Designing a minibinder against a Micromonospora flavin reductase

The target is a flavin reductase from an unclassified Micromonospora.

Target sequence: MTGTGDGHEQEGAFRSVAGRFATGVAVATAVGPDGPVGMTVNSFTTVSLSPRMLLVCLRRDCRLLGAVRRTGRFAVTVLADDQRAEAAWFASRGRPSGADGFTGVTYDAERATGCPRLTDGVAYFGCEAVSADPAGDHAVLIGAVRSAGLLRPTPPLLFVDGHYARVAAPAEAQVAR

Starting binder sequence: METALERFKRRNPAAFRLFMELFREEGDVPDFSRLFEAGITYRQFRQMFREAEIELARRRQQQ

Structure prediction before any mutation:
């Protein structure tokens, strides 16, 4: 029935199917020419244990990718389930750029990279960029992990079916309610 | 005293409605660009999140 004009319907259907795969939520960061740069991503995974490597997928035209290509460094902070505001902020087009976009955000400079680390998160990775190869409208950014650690001992923020979500309470905690 | 969320609702009712949709965890992540065109800082944005949570909890108690 549908003709050649179905690109939007096919993209929407793909997004719905892809969204069934639950992910964490992270903010990838770097230092750009005008100061810190951050972007919310859910396209994060670990790649290798030896050597330690990970990836994130970024739109090819985003400012974060540009900053990573200039410096060779980035960081990733895994967000806690109480950080929906941070997730929404760093996902939003049109947010203030540079230092203004980080004013009031709780962060420090990650020691191995100098990249912003959101210290209210649950975990972080400091990375040297290995490659950033194009894949359609994105690039696959591979990082060699130079530092990593735990932050707050709180549950992580989830993303599933196009929504932010929370890890359900453990069975014992649910009974204790 | 007028809260940050009440001030935002008064000054930009369309953006306020989009903001509150996010808090209901309905559908798509909304485009907050209208908030940023109005010069909203992260600190104001986060405070509005906190105030919205309080307001939604209050409405549930009234049901």
């Amino acid at each position: 029935m549908t003709g050649t004009g179905d690109g939007h319907e096919q993209e929407g259907a793909f997004r719905s199917v892809a969204g069934r795969f639950a992910t964490g939520v992270a903010v990838a960061t770097a230092v750009g020419p005008d100061g810190p740069v951050g972007m919310t991503v859910n396209s994060f995974t670990t790649v290798s244990l030896s050597p330690r490597m990970l990836l994130v997928c970024l739109r090819r035209d985003c400012r974060l990718l540009g900053a990573v290509r200039r410096t060779g460094r980035f960081a990733v902070t895994v967000l806690a389930d109480d950080q929906r505001a941070e997730a929404a902020w760093f996902a939003s087009r049109g947010r203030p750029s540079g230092a203004d976009g980080f004013t009031g955000v709780t962060y420090d400079a990650e020691r191995a990279t100098g990249c912003p680390r959101l210290t209210d998160g649950v975990a972080y990775f400091g990375c040297e960029a290995v490659s950033a190869d194009p894949a359609g409208d994105h690039a696959v950014l591979i990082g060699a992990v130079r530092s990593a650690g735990l932050l707050r001992p709180t549950p992580p923020l989830l993303f599933v079916d196009g929504h932010y979500a929370r890890v359900a309470a453990p069975a014992e905690a649910q009974v204790a309610r | 005293m007028e809260t940050a969320l009440e001030r935002f609702k008064r000054r930009n009712p369309a953006a306020f409605r989009l903001f509150m949709e996010l808090f209901r965890e309905e559908g798509d992540v909304p485009d907050f660009s209208r908030l940023f065109e109005a010069g909203i800082t992260y600190r104001q944005f986060r405070q509005m999140f906190r105030e919205a949570e309080i307001e939604l909890a209050r409405r549930r108690q009234q049901q």

All structures and binding outcomes described here are computed, and none has been measured.

1. Problem: How does the starting binder respond to Glu26→His + Gln44→Glu? Solution: Predicted affinity is essentially unchanged, so the starting design is kept. In a binder loop, His26 rests against target His163, which Glu26 only grazes, while binder position 44, in helix 4, makes no lasting contact with either side chain. The closer histidine contact brings no evident net benefit.

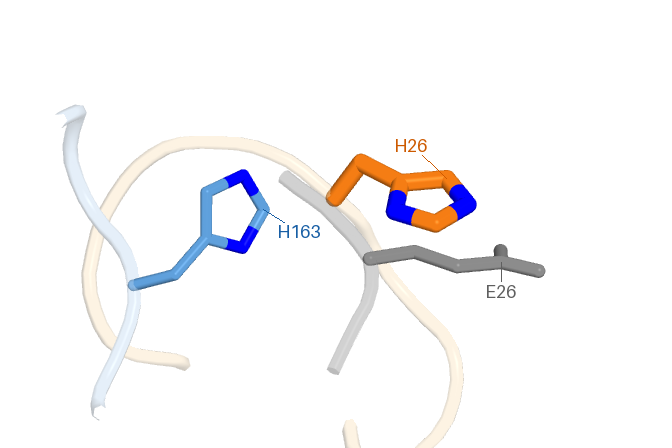
Glu26→His is shown beside target His163, with the old side chain gray, the new one orange and the target blue. Only one of the repeated predictions is pictured each time, with dashes for its possible hydrogen bonds; the text counts only contacts that most of the models share.

2. Problem: What follows from Phe45→Met + Phe49→Tyr, both in binder helix 4? Solution: The variant is predicted to bind more weakly than the starting design and is dropped. Phe45 normally covers target Ala85, Ala88 and Trp89, and Phe49 lies against target Arg84 and Ala85. The variant cannot be placed reliably, so its contacts are unknown. Flexible methionine may replace a flat ring poorly, but neither substitution is tested alone.

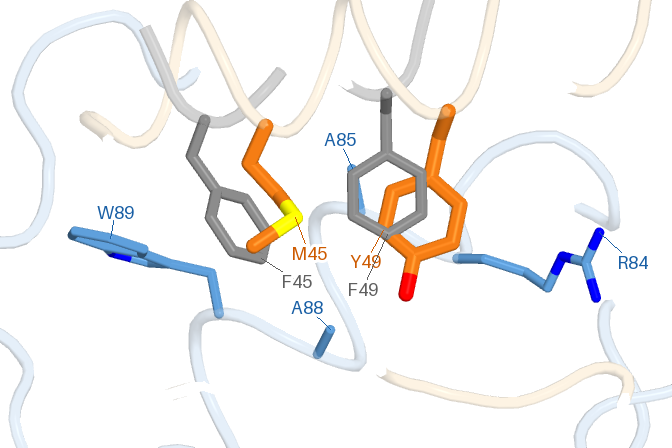
Phe45→Met + Phe49→Tyr is shown with target Arg84, Ala85, Ala88 and Trp89.

3. Problem: How does Tyr42→Trp + Phe45→Thr fare in the same helix? Solution: The calculation disfavors it, and the starting design stays. Tyr42 hydrogen-bonds to target Glu86 and sits against target Trp89, Gly104 and Val105. No dependable binding arrangement emerges for the variant. Tryptophan could crowd this site, while small, polar threonine probably cannot cover the surface that Phe45 does.

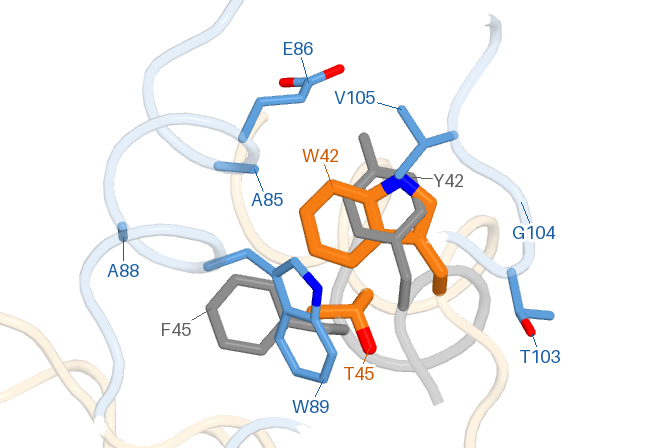
Tyr42→Trp + Phe45→Thr appears with target Ala85, Glu86, Ala88, Trp89 and Val105.

4. Problem: What is the effect of Thr41→Asp + Tyr42→Phe? Solution: Predicted affinity is much higher, making this the best design so far. In the loop before helix 4, Thr41 only brushes target Trp89, whereas Asp41 settles against target Thr103. Phe42 gives up the hydrogen bond to target Glu86 but keeps the ring's packing and adds target Ala85. Removing the hydroxyl may spare the cost of partly burying a polar group, though either substitution could supply the gain.

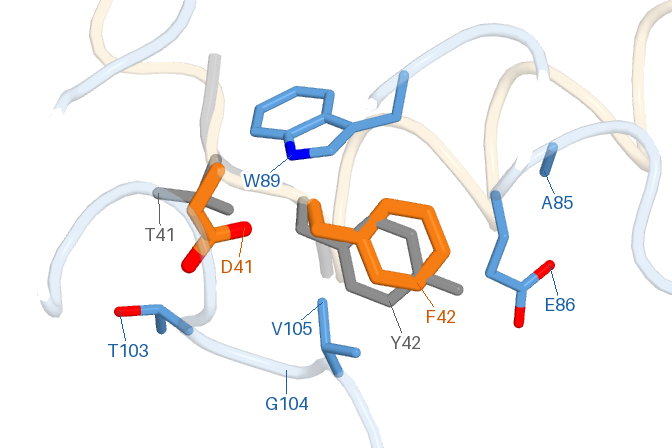
Thr41→Asp + Tyr42→Phe is shown among target Ala85, Glu86, Trp89, Thr103, Gly104 and Val105.

5. Problem: With Asp41 and Phe42 carried forward, what does Leu22→Ser + Asp41→Thr do? Solution: The modelled interface deteriorates, and neither substitution is kept. In helix 2, Ser22 loses the leucine's contact with target Ala88. Thr41 leaves target Thr103 and again just skims target Trp89. Binder Phe49 picks up target Ala88, apparently too little compensation for the two lost contacts.

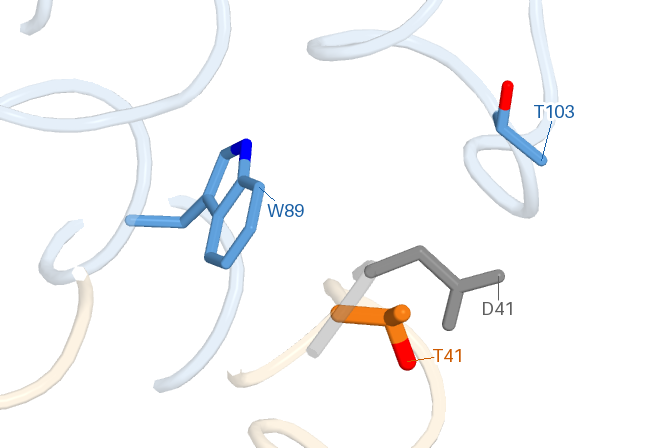
Asp41→Thr is shown near target Trp89 and Thr103.

6. Problem: How does Ala38→Pro + Phe42→Tyr compare with the best design so far? Solution: Its predicted affinity is lower, so it is set aside. Tyr42 touches the same target residues as Phe42 and restores the hydrogen bond to target Glu86. Nearby contacts rearrange, with binder Phe36 losing target Pro96. The result fits a preference for a ring without the hydroxyl. However, proline may also distort helix 3, even though position 38 has no stable target contact before or after.

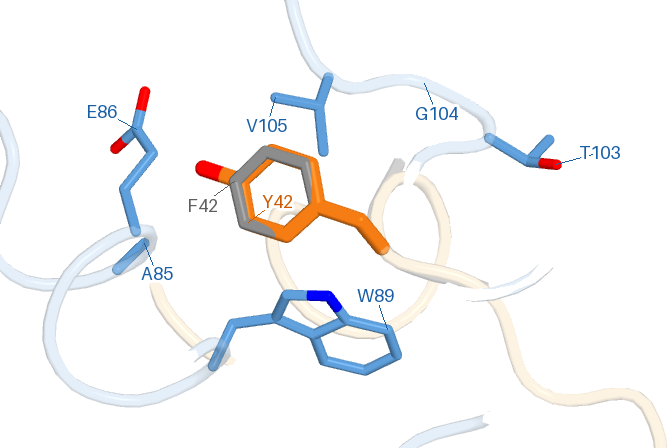
Phe42→Tyr appears with target Ala85, Glu86, Trp89, Gly104 and Val105.

7. Problem: What comes of Phe36→Ala + Ile40→Leu + Asp41→Asn + Phe42→Ser? Solution: The variant is disfavored by the calculation and discarded. Phe36, in helix 3, spans target Trp89, Gly94, Arg95 and Pro96, of which alanine scarcely reaches Gly94. Ser42 retains target Trp89 and hydrogen-bonds to the backbone of target Thr103, but loses the ring's other partners. Binder positions 40 and 41 keep similar contacts. New polar interactions, including a salt bridge from binder Arg46 to target Glu86, seem unable to replace two aromatic rings.

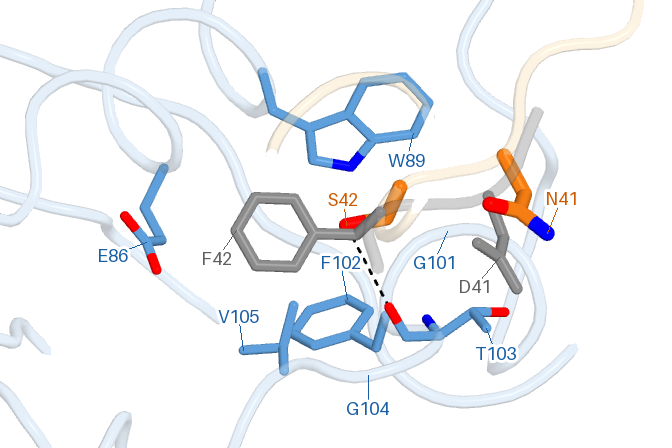
Asp41→Asn + Phe42→Ser is shown with target Glu86, Trp89 and the loop from Gly101 to Val105.

8. Problem: What happens with Ser33→Asn + Asp41→Ile? Solution: The variant is predicted to bind far more weakly and is not kept. Ser33, in helix 3, lightly touches target Arg93 and Gly94, and Asp41 rests on target Thr103. Without a trustworthy model of the new complex, contacts cannot explain the drop. Aspartate just before a helix often stabilizes its first turn, a possible role here that isoleucine could not fill.

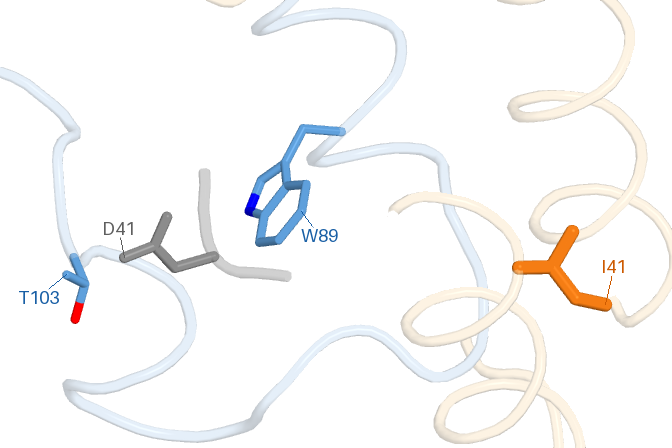
Asp41→Ile is shown near target Trp89 and Thr103, with the variant overlaid on the earlier design's pose.

9. Problem: How is Phe42→Gly + Arg46→Tyr received in helix 4? Solution: The calculation strongly disfavors it, leaving the best design so far in place. Phe42 normally nestles between the target helix bearing Trp89 and the loop bearing Val105, while binder Arg46 leans on target Ala85. The variant's placement is uncertain. Glycine removes the ring and tends to loosen helices, a plausible cause, although Tyr46 may contribute.

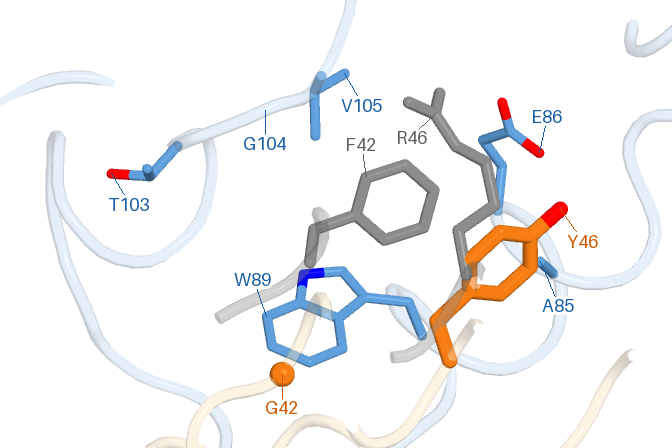
Phe42→Gly + Arg46→Tyr appears with target Ala85, Glu86, Trp89, Gly104 and Val105.

10. Problem: What do the loop substitutions Glu26→Leu + Ile40→Thr produce? Solution: The modelled interface deteriorates, and both are dropped. Leu26 loses a faint contact with target His163, and Thr40, like the isoleucine, only grazes the target near Trp89. The binder shifts, gaining hydrogen bonds to target Gly94 and His163, while its Phe32 and Phe36 lose target Ser92 and Pro96, respectively. Peripheral residues may thus matter by positioning their neighbors.

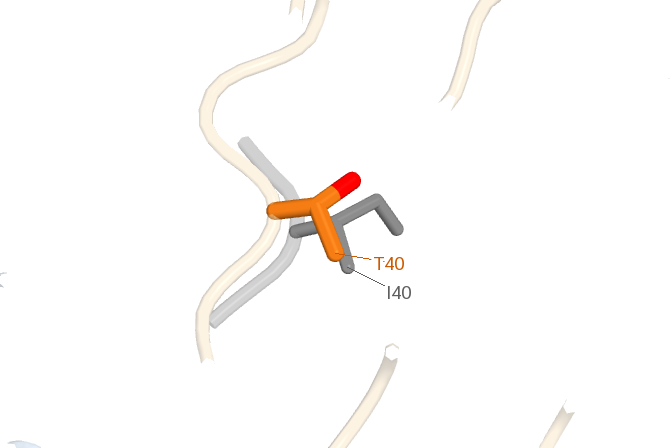
Ile40→Thr is shown with no target residue close enough to be drawn.

11. Problem: Where does Arg46→Lys + Phe49→Tyr lead? Solution: The variant is predicted to bind more tightly and becomes the best design so far. Lys46 keeps the arginine's contact with target Ala85 and adds a salt bridge to target Glu86. Tyr49 retains target Arg84 and Ala85 and also reaches Ala88. The shorter lysine may place its charge better beside the glutamate, but the two substitutions cannot be credited separately. Tyr49 is evidently acceptable here, which casts some suspicion on Met45 in variant 2.

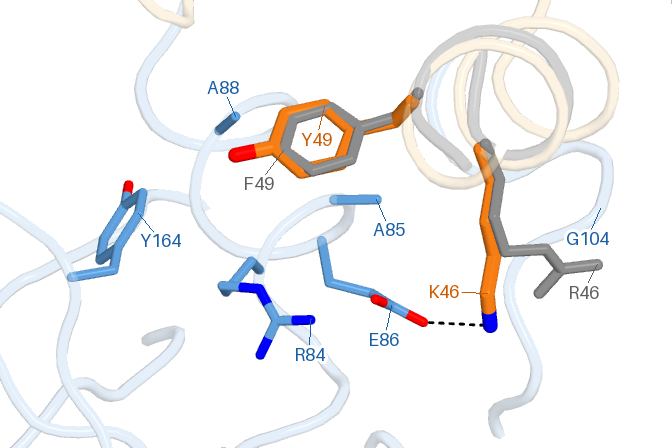
Arg46→Lys + Phe49→Tyr is shown with target Arg84, Ala85, Glu86 and Ala88.

12. Problem: Starting from that design, what does Asp41→Met + Lys46→Asn do? Solution: Predicted affinity is much lower, and the variant is rejected. Asp41 touches target Trp89 and Thr103 only lightly in this background, whereas Met41 extends to target Pro96 and Asp100. Neutral Asn46 still meets target Ala85 but loses the salt bridge to target Glu86. That loss, or a less stable start to helix 4, may outweigh the new contacts, which include a salt bridge between binder Asp28 and target Arg15.

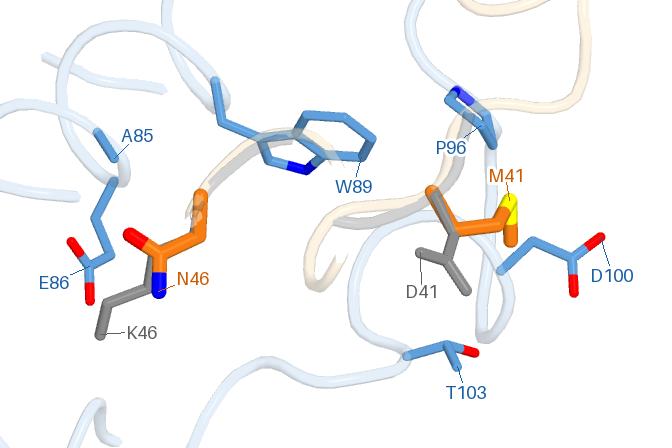
Asp41→Met + Lys46→Asn appears with target Ala85, Glu86, Pro96, Asp100 and Thr103.

13. Problem: What is the outcome of Pro30→Asn + Tyr49→Leu? Solution: The modelled interface deteriorates sharply, so Pro30 and Tyr49 stay. Leu49 holds target Arg84 and Ala85 but misses Ala88, and binder Phe36 loses target Pro96. Loop position 30 trades a glancing contact with target Arg93 for equally faint ones with target Ala91, Ser92 and Tyr164. Both the smaller side chain at 49 and the loss of proline's rigidity could contribute.

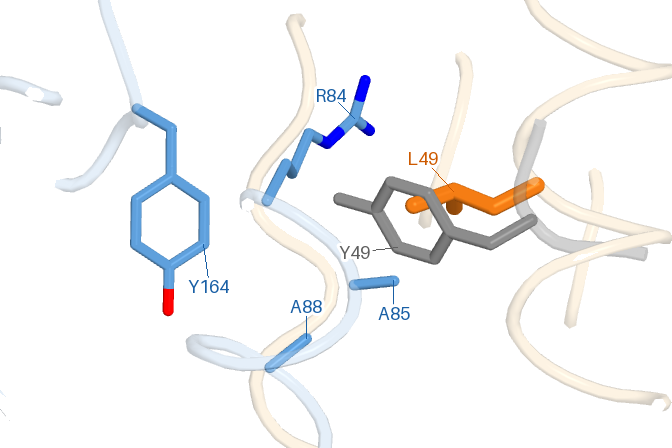
Tyr49→Leu is shown beside target Arg84, Ala85, Ala88 and Tyr164.

14. Problem: How does the binder fare with Phe32→Leu + Arg34→Ala? Solution: The calculation favors this variant, now the best design so far. In its loop, Leu32 preserves the phenylalanine's contact with target Ser92 and its backbone-to-backbone hydrogen bond with target Arg93, suggesting that no ring is needed here. Position 34, in helix 3, has no persistent target contact in either form. Binder Val29 newly meets target Ser92, but this small change does not clearly explain the gain.

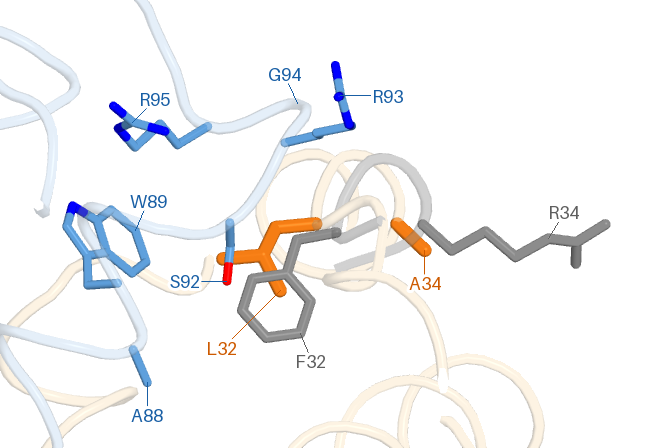
Phe32→Leu + Arg34→Ala is shown with target Trp89, Ser92, Arg93 and Gly94.

15. Problem: With Leu32 and Ala34 in place, what does Glu26→Arg + Val29→Asn change? Solution: Predicted affinity stays about level, and the variant is not adopted. Neither glutamate nor arginine at loop position 26 engages the target steadily. Asn29 exchanges the valine's packing against target Ser92 for marginal contacts with target Ala91 and Arg93, which suggests that this packing is dispensable.

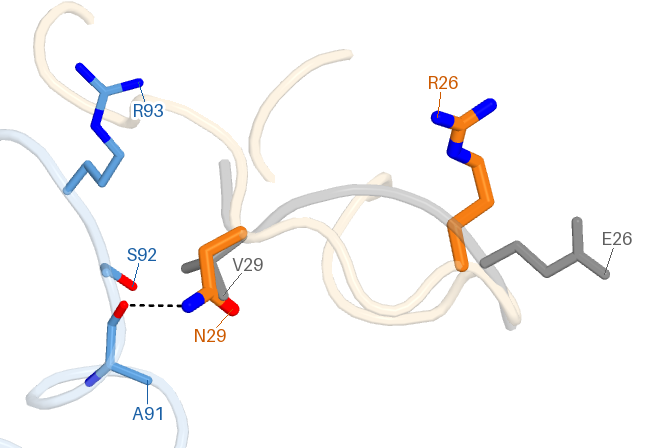
Glu26→Arg + Val29→Asn appears with target Ala91, Ser92 and Arg93.

16. Problem: What results from Ile40→Met + Asp41→Gln + Tyr49→His + Arg60→Phe? Solution: This variant is predicted to bind much more weakly and is set aside. Beforehand, Asp41 contacts target Thr103 and Tyr49 covers target Arg84, Ala85 and Ala88, while binder Ile40 and Arg60 make little or no contact. The new complex is too uncertain to interpret. Positions 41 and 49 are plausible sources of the loss, but four simultaneous substitutions leave the cause open.

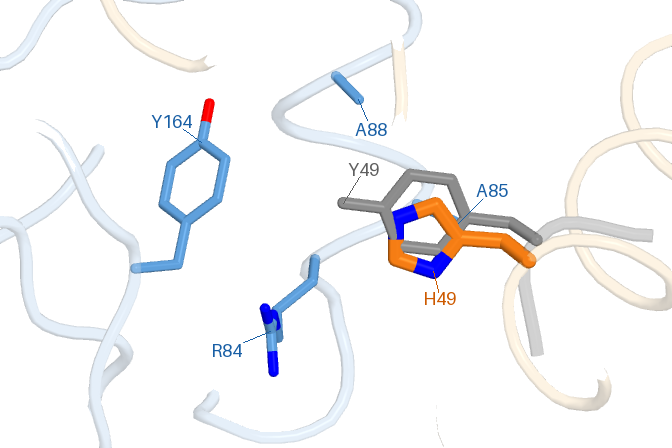
Tyr49→His is shown with target Arg84, Ala85, Ala88 and Tyr164.

17. Problem: How does Phe8→Leu + Leu18→Ala + Val29→Asn + Glu51→Asp turn out? Solution: The modelled interface improves, and all four substitutions enter the best design so far. Binder positions 8, 18 and 51, in helices 1, 2 and 4, have no sustained target contact before or after. Asn29 gives up target Ser92 and just brushes target Ala91. These contacts do not explain the gain. Since variant 15 also contains Asn29 and comes out level, the other substitutions may act through the binder's own fold.

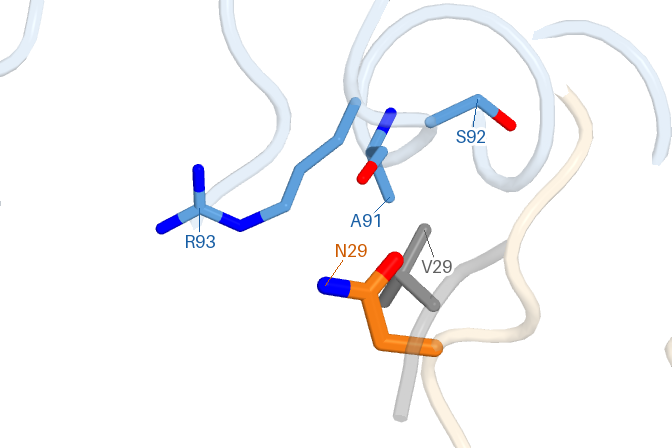
Val29→Asn is shown near target Ala91, Ser92 and Arg93.

18. Problem: What effect does Arg24→Gln + Phe42→Leu have on that design? Solution: Predicted affinity is lower, so neither is retained. Leu42 keeps target Trp89 and Val105 and gains Phe90, but loses target Ala85, Glu86 and Gly104. Loop position 24 moves its slight contact from target His163 to Arg84. Target Arg84 also switches its salt bridge from binder Glu53 to Glu25. Hydrophobicity alone may not suffice at position 42, where a flat ring seems to fit better.

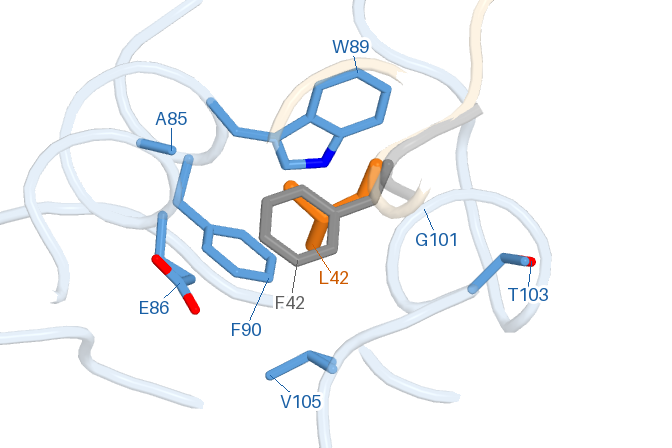
Phe42→Leu appears among target Ala85, Glu86, Trp89, Phe90 and Val105.

19. Problem: What follows from Asn29→Val + Leu32→Ala + Lys46→Arg + Tyr49→Phe? Solution: The variant is disfavored by the calculation and is not carried forward. Val29 gains packing against target Arg93, while position 32 swaps a faint touch on target Ser92 for one on Arg93. Phe49 keeps target Arg84 and Ala85 and adds Ala88, which Tyr49 no longer covers in this background. Arg46 retains target Ala85 but lacks the salt bridge to target Glu86. As in variant 11, this points to lysine's value without isolating it.

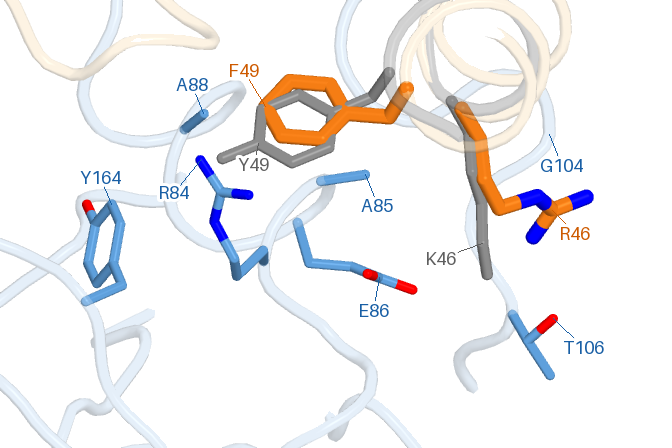
Lys46→Arg + Tyr49→Phe is shown with target Arg84, Ala85, Glu86 and Ala88.

The best design overall is variant 17, which also carries the substitutions of variants 4, 11 and 14. Its interface is modelled with confidence, and it is predicted to bind far more tightly than the starting design.

Final binder sequence: METALERLKRRNPAAFRAFMELFREEGDNPDLSALFEAGIDFRQFKQMYRDAEIELARRRQQQ

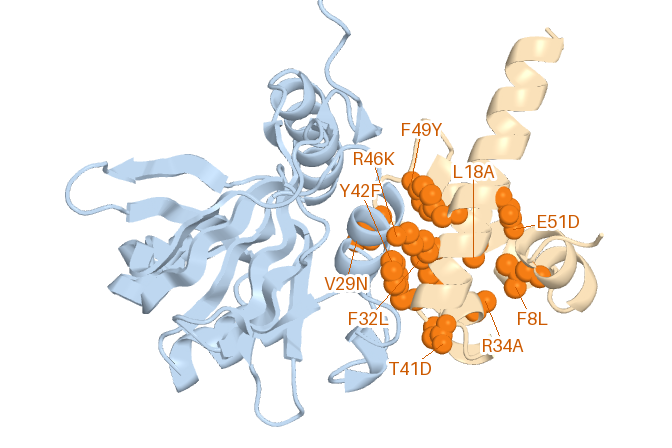
The whole final complex is shown with the target pale blue, the binder pale orange and the side chains that differ from the start as orange spheres.

For this target, the predictions favor three binder phenylalanines gathered around target Trp89. Phe36 also covers the target loop at Ser92 and Gly94 to Pro96, Phe42 spans from target Ala85 and Glu86 to Gly104 and Val105, and Phe45 lies over target Ala85 and Ala88. Along the same helix as the last two, the favored combination is lysine at 46, paired with target Glu86, and tyrosine at 49, against target Arg84 and Ala85. Binder Arg43 rests on target Gly104, and binder Glu53 forms a salt bridge with target Arg84, though neither position is varied. Aspartate is favored at 41, perhaps more for supporting helix 4 than for its modest contact.

The predictions disfavor variants that shrink these rings, put tyrosine or tryptophan at 42, replace Asp41 or give up the Lys46 salt bridge, even when new polar contacts appear elsewhere. Binder position 29 seems more tolerant, and leucine suffices at 32. Because every variant combines substitutions, each of these single-position preferences remains an inference.